# Nanobody substitutions against the chloroplast ATP synthase epsilon chain

The target is the epsilon chain of chloroplast ATP synthase, a small subunit of the enzyme's central stalk.

Target sequence: MKLNLYVLTPKRIIWDCEVKEIILSTNSGQIGVLPNHAPINTAVDMGPLRIRLLNDQWLTAVLWSGFARIVNNEIIILGNDAELGSDIDPEEAQQALEIAEANVSRAEGTKELVEAKVALRRARIRVEAVNWIPPSN

Starting nanobody: QVQLQESGGGLVQAGGSLRLSCKASGITFSKYPFTWYRQAPGKERELVALIARGGLTLTVDSVKGRFTISRDNVQNTVYLEMNNLKPEDTAVYYCNANNGSLGLDYWGQGTQVTVSS

Predicted structure:
């Protein structure tokens, strides 16, 4: 059994592939989608999208919020923006996290602190995406 | 030869309707998802709607409830029904067939839609 996954942004289709399952981040938590799942219409939170391929390998993408629609083993995800985990340099992601942590630590004033916390959340998500260890088969 | 040919564009008053068509040839039509994109003057090209191989559709929020994408696998044609058109919908509309499994991406030449106030 398989699902047809379409991941797109307003500018382009990022993926069109057959998959065994996905794990999607929503505002109510992560949901797993397997074949024959009931229909879903949901907002997508900022976070990882985990994808299990037909060969049982996992891929990760990062969605910067969006919308997902799942019906009849088809999945369409429209992300406001998205990036593949393979396009994220792990060393660069770790460095960005350290910078973001330092910026929160030294932020002065409410506006600077809010901006620093947003940057920290984004940096954490990117590091999580590249460091995730998939389940053992 | 793969060809996507859009038609149905034109000049229409605000509140009006148009139906765009995209006739595909040279591909196995049922194996492709199709998308409509648009590009307004001075702006980047943007997604409008997608229809998957199995018929699931998605439309972007700015046109939700006004635009409907559909496909006819017998006529090898994708449609975009546009209702309650607004001046902001003025753009060149492009049909796209993308088969990510094969890495192939096909585009039409575009059809102009102009919505006057």
């Amino acid at each position: 059994m398989k699902l047809n996954l379409y991941v797109l942004t307003p500018k382009r289709i990022i993926w069109d592939c057959e998959v065994k399952e996905i794990i999607l981040s929503t505002n109510s938590g992560q949901i797993g989608v397997l074949p024959n799942h009931a229909p879903i219409n949901t907002a997508v939170d900022m976070g990882p999208l985990r994808i299990r391929l037909l060969n049982d390998q996992w891929l990760t993408a990062v969605l910067w919020s969006g919308f997902a629609r799942i019906v009849n083993n088809e999945i369409i995800i429209l992300g406001n923006d998205a990036e593949l985990g393979s396009d994220i340099d792990p060393e660069e992601a770790q460095q960005a996290l350290e910078i973001a942590e330092a910026n929160v630590s030294r932020a002065e004033g409410t506006k600077e602190l809010v901006e620093a916390k947003v940057a920290l959340r984004r940096a954490r998500i990117r590091v999580e995406a590249v460091n995730w260890i998939p389940p053992s088969n | 030869q793969v060809q996507l040919q859009e038609s149905g564009g034109g000049l229409v008053q605000a509140g009006g309707s148009l139906r765009l068509s995209c006739k595909a040839s040279g591909i196995t039509f049922s194996k492709y998802p199709f998308t409509w994109y648009r590009q307004a003057p001075g702006k980047e090209r943007e997604l409008v709607a997608l229809i998957a191989r199995g018929g699931l559709t998605l439309t972007v929020d700015s046109v939700k409830g006004r635009f409907t994408i559909s496909r006819d696998n017998v006529q090898n044609t994708v449609y975009l029904e546009m209702n309650n058109l607004k001046p902001e919908d003025t753009a060149v509309y492009y049909c796209n067939a993308n088969n990510g499994s094969l890495g192939l991406d096909y585009w039409g030449q575009g059809t102009q839609v102009t919505v006057s106030s």

The site is mostly β-strand. Target Tyr6, Leu8, Ile13, Phe67, Ile76 and Leu78 form a hydrophobic patch, bordered by the charged Lys11, Asp16, Arg69 and Glu74. Numbering is sequential along each chain and follows no antibody scheme. All structures and binding effects are computed, and none has been tested experimentally.

## Leu58→Ala

In the starting design, CDR2 Leu58 rests against target Phe67, Ile76 and Leu78. Swapping in alanine is predicted to give a stronger binder, and this becomes the running best.

Ala58 keeps only target Ile76. Binder Arg53 and Gly100 gain backbone hydrogen bonds to target Glu74 and Asp16, respectively, while binder Asn98 leaves target Ile13. The smaller side chain may let the loops settle more favorably.

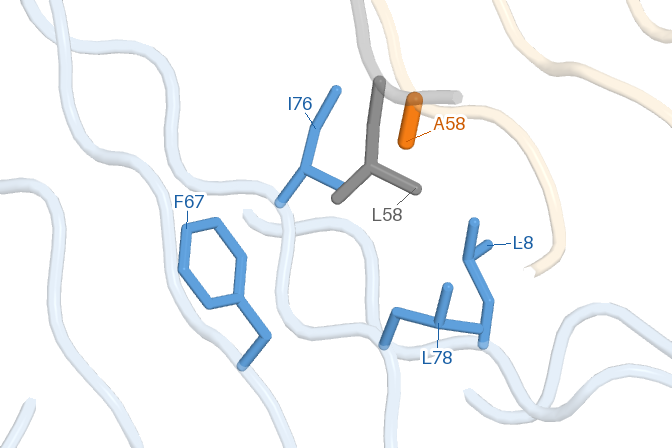
Leu58→Ala, with the old side chain gray, the new one orange, and target Leu8, Phe67, Ile76 and Leu78 blue. Throughout, dashed lines are the polar contacts of just the one model drawn; the discussion ignores those that don't recur across predictions.

## Thr35→Asp + Leu56→Phe + Ala58→Gln

CDR1 Thr35 grazes target Ile13. CDR2 Leu56 lies against target Arg69, Val71, Glu74 and Ile76, the last shared with binder Ala58. With these substitutions, binding is expected to be far poorer.

The model finds no reliable placement for the variant. Polar groups near the hydrophobic patch or the bulkier ring could be responsible.

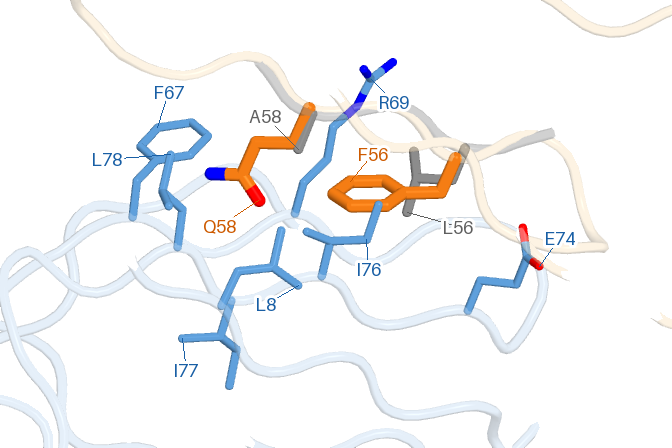
Leu56→Phe + Ala58→Gln, laid onto the earlier pose beside target Phe67, Arg69, Glu74 and Ile76.

## Leu50→Ile + Gly100→Leu + Ser101→Asp

CDR2 Leu50 contacts target Leu8, Ile13 and Ile76. In CDR3, Gly100 makes a backbone hydrogen bond to target Asp16, which binder Ser101 only brushes. The variant greatly improves predicted binding, and all three substitutions carry forward.

Ile50 exchanges target Ile13 for Tyr6, Leu100 trades the hydrogen bond for packing with target Ile13 and Trp15, and Asp101 has no steady partner. Binder Ala58 and Asn98 pick up target Leu78 and Ile13, while binder Arg53 releases target Glu74. Broader hydrophobic coverage may explain the gain, though no single substitution can be credited.

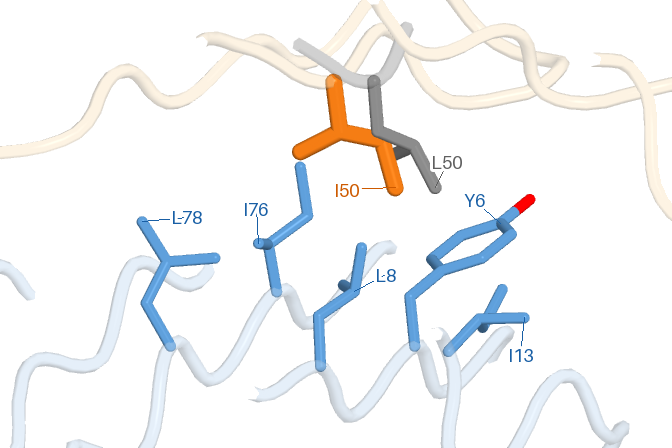
Leu50→Ile among target Tyr6, Leu8, Ile13 and Ile76.

## Leu56→Trp + Ala58→Trp + Thr59→Leu

Binder Leu56 lies by target Val71 and Ile76, Ala58 meets target Ile76 and Leu78, and Thr59 just reaches that leucine. The computed result is a large loss relative to the running best.

No dependable complex emerges. Two indole rings are probably more than this closely fitted stretch of CDR2 can hold.

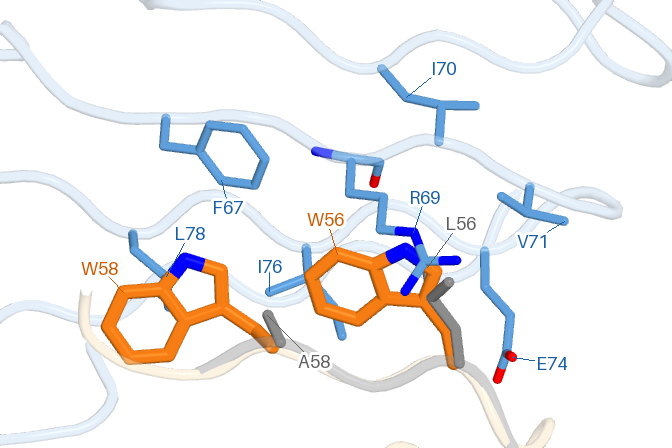
Leu56→Trp + Ala58→Trp, superimposed on the earlier pose near target Arg69, Val71, Ile76 and Leu78.

## Ala52→Arg

CDR2 Ala52 sits against target Tyr6. Swapping in arginine is predicted to leave a much weaker binder.

The bound arrangement becomes uncertain. A long, charged side chain likely cannot fit where a methyl group meets the tyrosine.

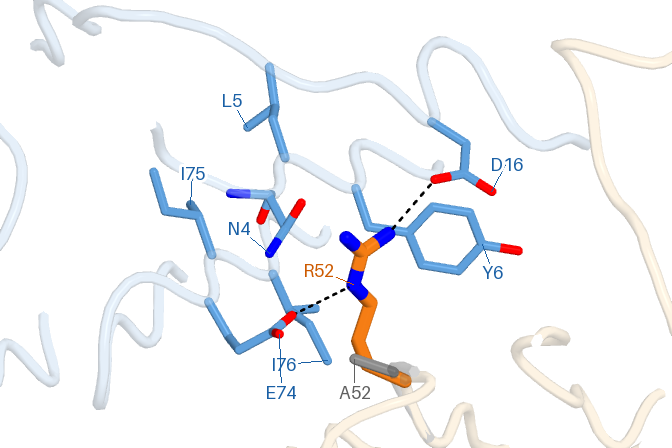
Ala52→Arg near target Tyr6, Asp16, Glu74 and Ile76.

## Asn98→His + Leu100→Gly + Asp101→Ser

In CDR3, Asn98 touches target Ile13, Leu100 covers target Ile13 and Trp15, and Asp101 makes no lasting contact. With these substitutions, binding is expected to be comparable, so the running best stands.

His98 keeps target Ile13, Gly100 and Ser101 skim target Asp16, and binder Arg53 regains its backbone bond to target Glu74. Leu100's packing seems dispensable, which hints that Ile50 mattered in the earlier gain, unless His98 compensates here.

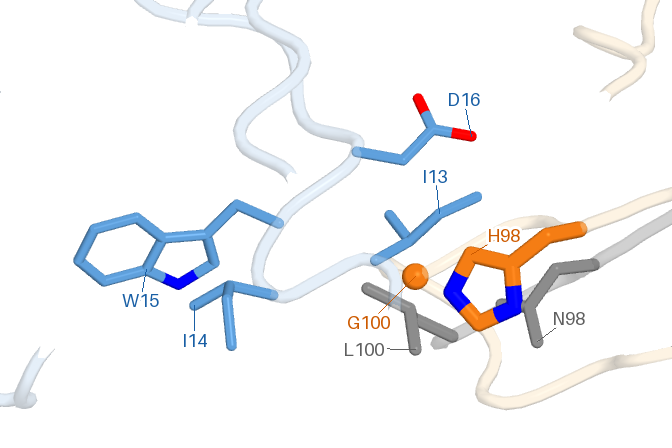
Asn98→His + Leu100→Gly beside target Ile13, Trp15 and Asp16.

## Arg53→Val + Gly55→Arg + Ala58→Thr

CDR2 Arg53 hydrogen-bonds to target Tyr6 and forms a salt bridge with target Asp16. Binder Gly55 has a backbone bond to target Glu74, and Ala58 contacts target Ile76 and Leu78. The variant sharply reduces modeled binding.

Val53 loses the arginine's interactions but gains a backbone bond to target Glu74, which Arg55 now hardly reaches. Thr58 preserves the alanine's contacts. The lost polar links are a plausible cause.

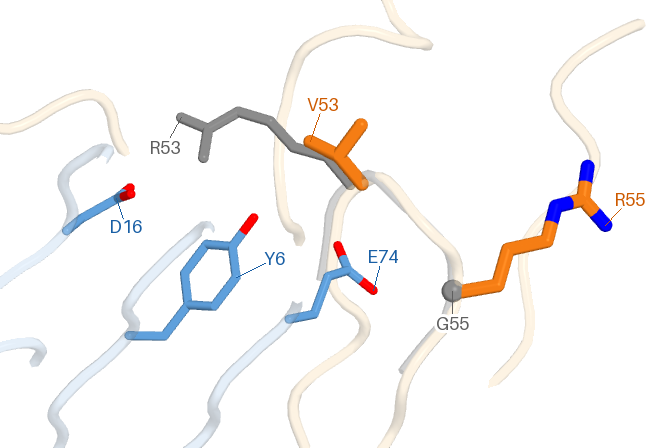
Arg53→Val + Gly55→Arg with target Tyr6, Asp16 and Glu74.

## Gly55→Ile

Binder Gly55 holds target Glu74 through a backbone hydrogen bond. For isoleucine here, the prediction is a large loss against the running best.

The variant cannot be docked with confidence. Glycine allows backbone angles that a β-branched residue resists, so the CDR2 turn may be distorted.

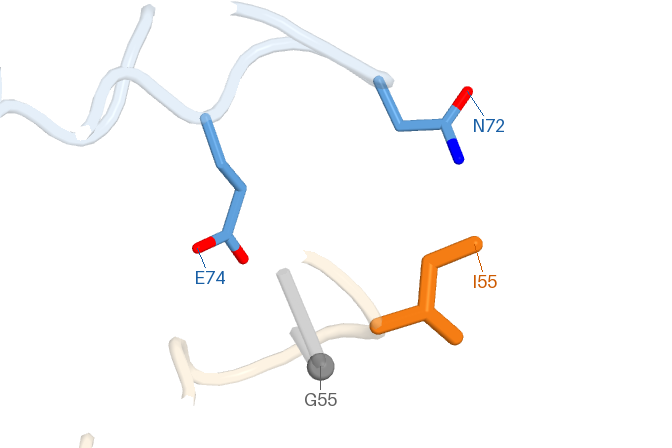
Gly55→Ile near target Asn72 and Glu74.

## Pro33→Met + Leu56→Met + Thr59→Phe

CDR1 Pro33 leans on target Tyr6, Leu56 spans target Arg69, Val71, Glu74 and Ile76, and Thr59 grazes target Leu78. Swapping in this set is predicted to make a much weaker binder.

Met33 adds target Leu8, Met56 adds target Ile75, and Phe59 stays marginal. Binder Arg53 takes over from Ile50 in packing against target Tyr6, and Ala58 loses target Leu78. The central fit may be disturbed, but the contacts do not clearly explain so large a loss.

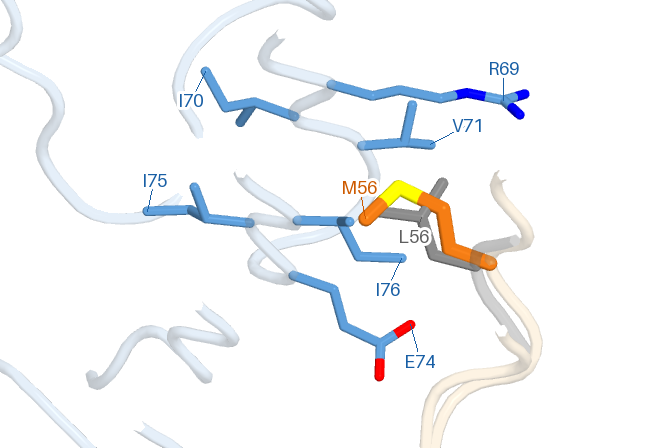
Leu56→Met among target Arg69, Val71, Glu74, Ile75 and Ile76.

## Pro33→Val

Binder Pro33 has target Tyr6 as its packing partner. If valine replaces it, binding is expected to be comparable, and proline stays.

Val33 keeps that contact, although binder Ile50 loses its own with target Tyr6. A similarly sized nonpolar residue apparently serves as well as the proline ring.

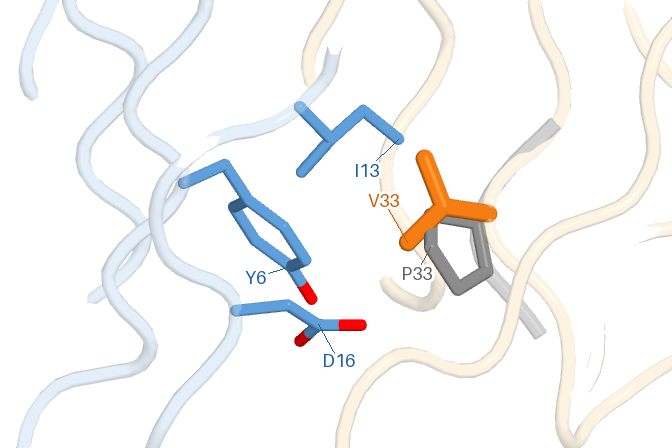
Pro33→Val beside target Tyr6, Ile13 and Asp16.

## Gly54→Arg + Leu56→Ile + Leu100→Met

Binder Gly54 and Leu56 both make backbone bonds to target Glu74, while Leu100 lies over target Ile13 and Trp15. The variant greatly reduces predicted binding.

No trustworthy binding mode is found. Since position 100 has tolerated change, suspicion falls on CDR2, where losing glycine or adding β-branching could bend the backbone away.

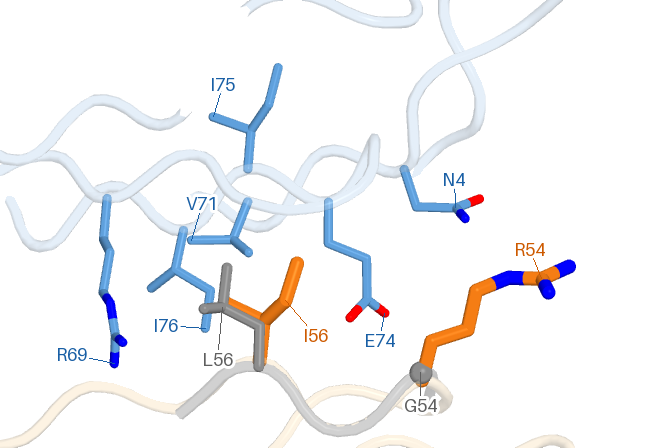
Gly54→Arg + Leu56→Ile, placed on the earlier pose near target Arg69, Val71 and Glu74.

## Pro33→Val + Ile50→Arg + Ala52→Gly

All three original binder residues touch target Tyr6, and Ile50 also meets target Leu8 and Ile76. The modeled result is a heavy loss relative to the running best.

The variant has no convincing placement. Val33 is tolerated alone, so the likelier causes are a charge in the hydrophobic patch, the missing Ala52 methyl, or both.

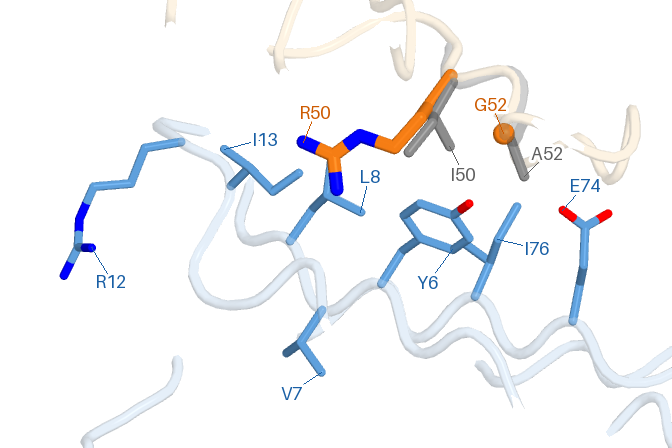
Ile50→Arg + Ala52→Gly, overlaid on the earlier pose with target Tyr6, Leu8, Ile13 and Ile76.

## Pro33→Phe + Ile50→Val + Ala58→Phe

Between them, binder Pro33, Ile50 and Ala58 cover target Tyr6, Leu8, Ile76 and Leu78. Swapping in these residues is predicted to leave a weaker binder.

Phe33 adds target Ile13 and Asp16, Phe58 reaches target Phe67, and binder Leu100 gains a backbone bond to target Asp16. Val50, however, loses target Tyr6. That gap, or renewed bulk at position 58, may outweigh the additions.

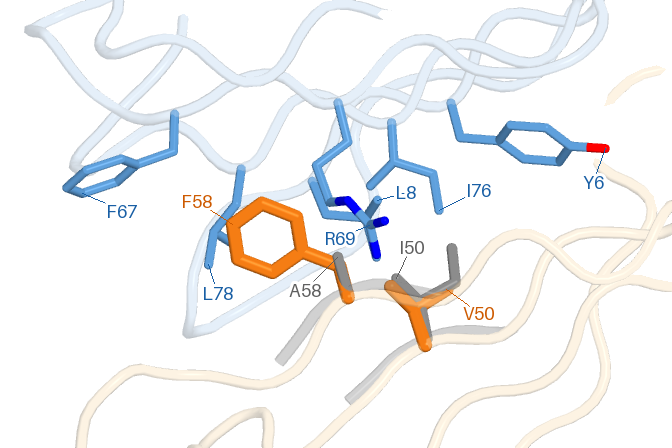
Ile50→Val + Ala58→Phe with target Tyr6, Leu8, Phe67, Ile76 and Leu78.

## Ala58→Asp

Binder Ala58 faces target Ile76 and Leu78. With aspartate there, binding is expected to be far poorer.

Asp58 touches the same residues, which points to chemistry: a carboxylate probably sheds water against these hydrocarbon side chains without gaining a polar partner.

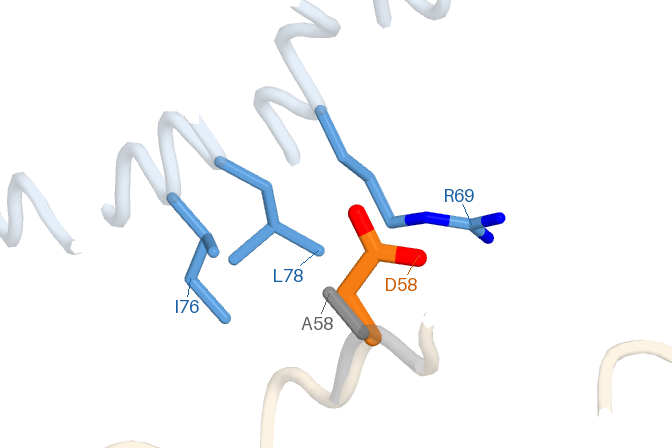
Ala58→Asp near target Arg69, Ile76 and Leu78.

## Thr35→Asn

In the running best, Thr35 makes only glancing contact with target Leu8. Asparagine strongly reduces computed binding.

The model no longer settles on a reliable complex, which so slight a contact does not explain. Threonine may support the nanobody strand beneath the interface.

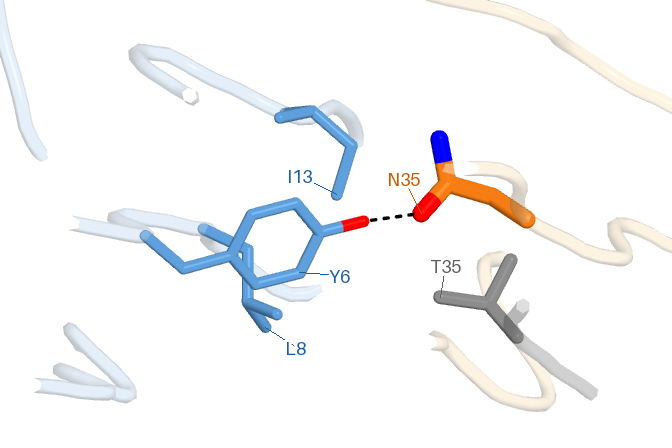
Thr35→Asn with target Tyr6, Leu8 and Ile13.

## Gly55→Lys + Leu56→Ile + Ala58→Tyr

Binder Gly55 and Leu56 form backbone bonds with target Glu74, and Ala58 abuts target Ile76 and Leu78. The predicted result is a large loss against the running best.

The binding geometry is unresolved. The outcome fits the other Gly55 replacements, though branching at 56 or bulk at 58 could contribute.

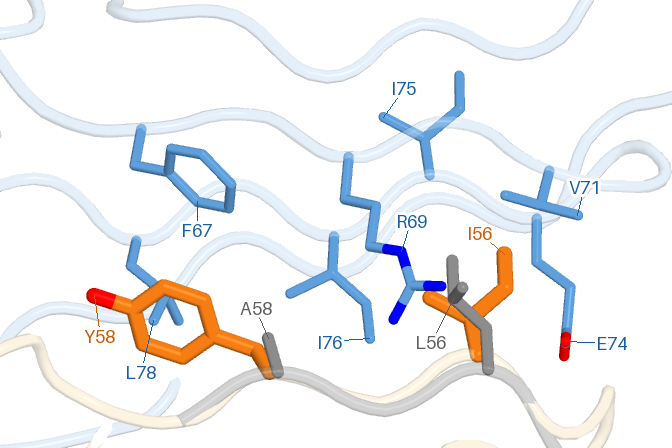
Leu56→Ile + Ala58→Tyr, laid onto the earlier pose beside target Phe67, Arg69, Glu74 and Ile76.

## Pro33→Met + Asn98→His + Leu100→Gly

Binder Pro33 contacts target Tyr6, Asn98 touches target Ile13, and Leu100 covers target Ile13 and Trp15. Swapping in this set is predicted to give a stronger binder, and it is kept.

Met33 extends across target Tyr6, Leu8, Ile13 and Asp16. His98 meets target Ile13 and Asp16, and Gly100 restores the backbone bond to that aspartate. Binder Asp101 now approaches target Glu18, a possible repulsion. Fuller packing plausibly drives the gain, but each substitution also appears in a variant that brings none, so context seems to matter.

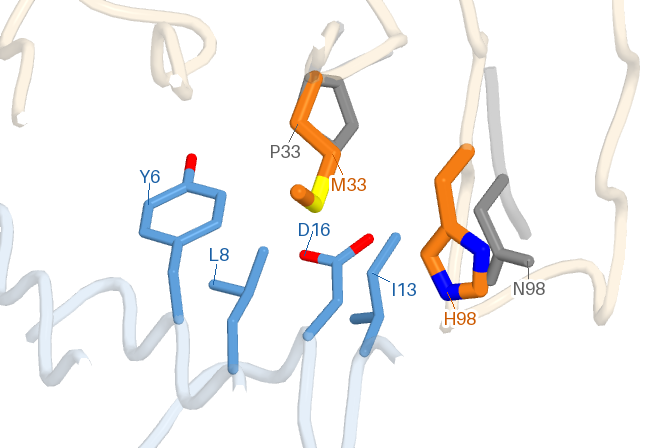
Pro33→Met + Asn98→His with target Tyr6, Leu8, Ile13 and Asp16.

## Pro33→Met + Leu50→Ile + Leu58→Ala + Asn98→His + Ser101→Asp

The best design overall carries these substitutions. It is predicted to bind far better than the starting nanobody, with a confidently modeled interface.

Final sequence: QVQLQESGGGLVQAGGSLRLSCKASGITFSKYMFTWYRQAPGKERELVAIIARGGLTATVDSVKGRFTISRDNVQNTVYLEMNNLKPEDTAVYYCNAHNGDLGLDYWGQGTQVTVSS

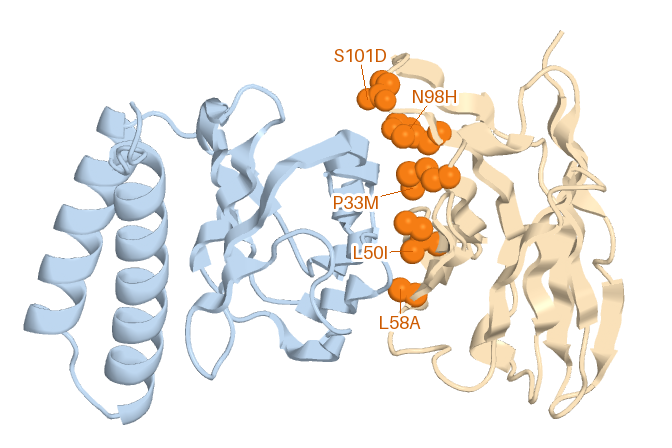
The final complex, with the target pale blue, the binder pale orange, and side chains that differ from the start as orange spheres.

## What this target wants from a binder

The predictions favor closely sized nonpolar residues over the target's hydrophobic patch: binder Met33, Ile50 and Ala52 around target Tyr6, and Leu56 and a small Ala58 around target Ile76. Binder framework Leu47 covers target Leu8 and Pro10, and Glu44 pairs with target Lys11, though neither is varied.

At the rim, the models favor keeping binder Gly54, Gly55, Leu56 and Thr57, whose backbone bonds hold target Glu74 and Arg69. Binder Arg53 supplies the positive charge for target Asp16, with His98 and Gly100 alongside in a comparatively tolerant CDR3.

They disfavor charge at binder positions 52 and 58, and probably 50, as well as replacing Thr35 or Gly55. Aromatic residues at 56 or 58 occur only in combinations predicted to bind worse. Extra contacts alone are a poor guide here, because fit and chemistry appear to count for more.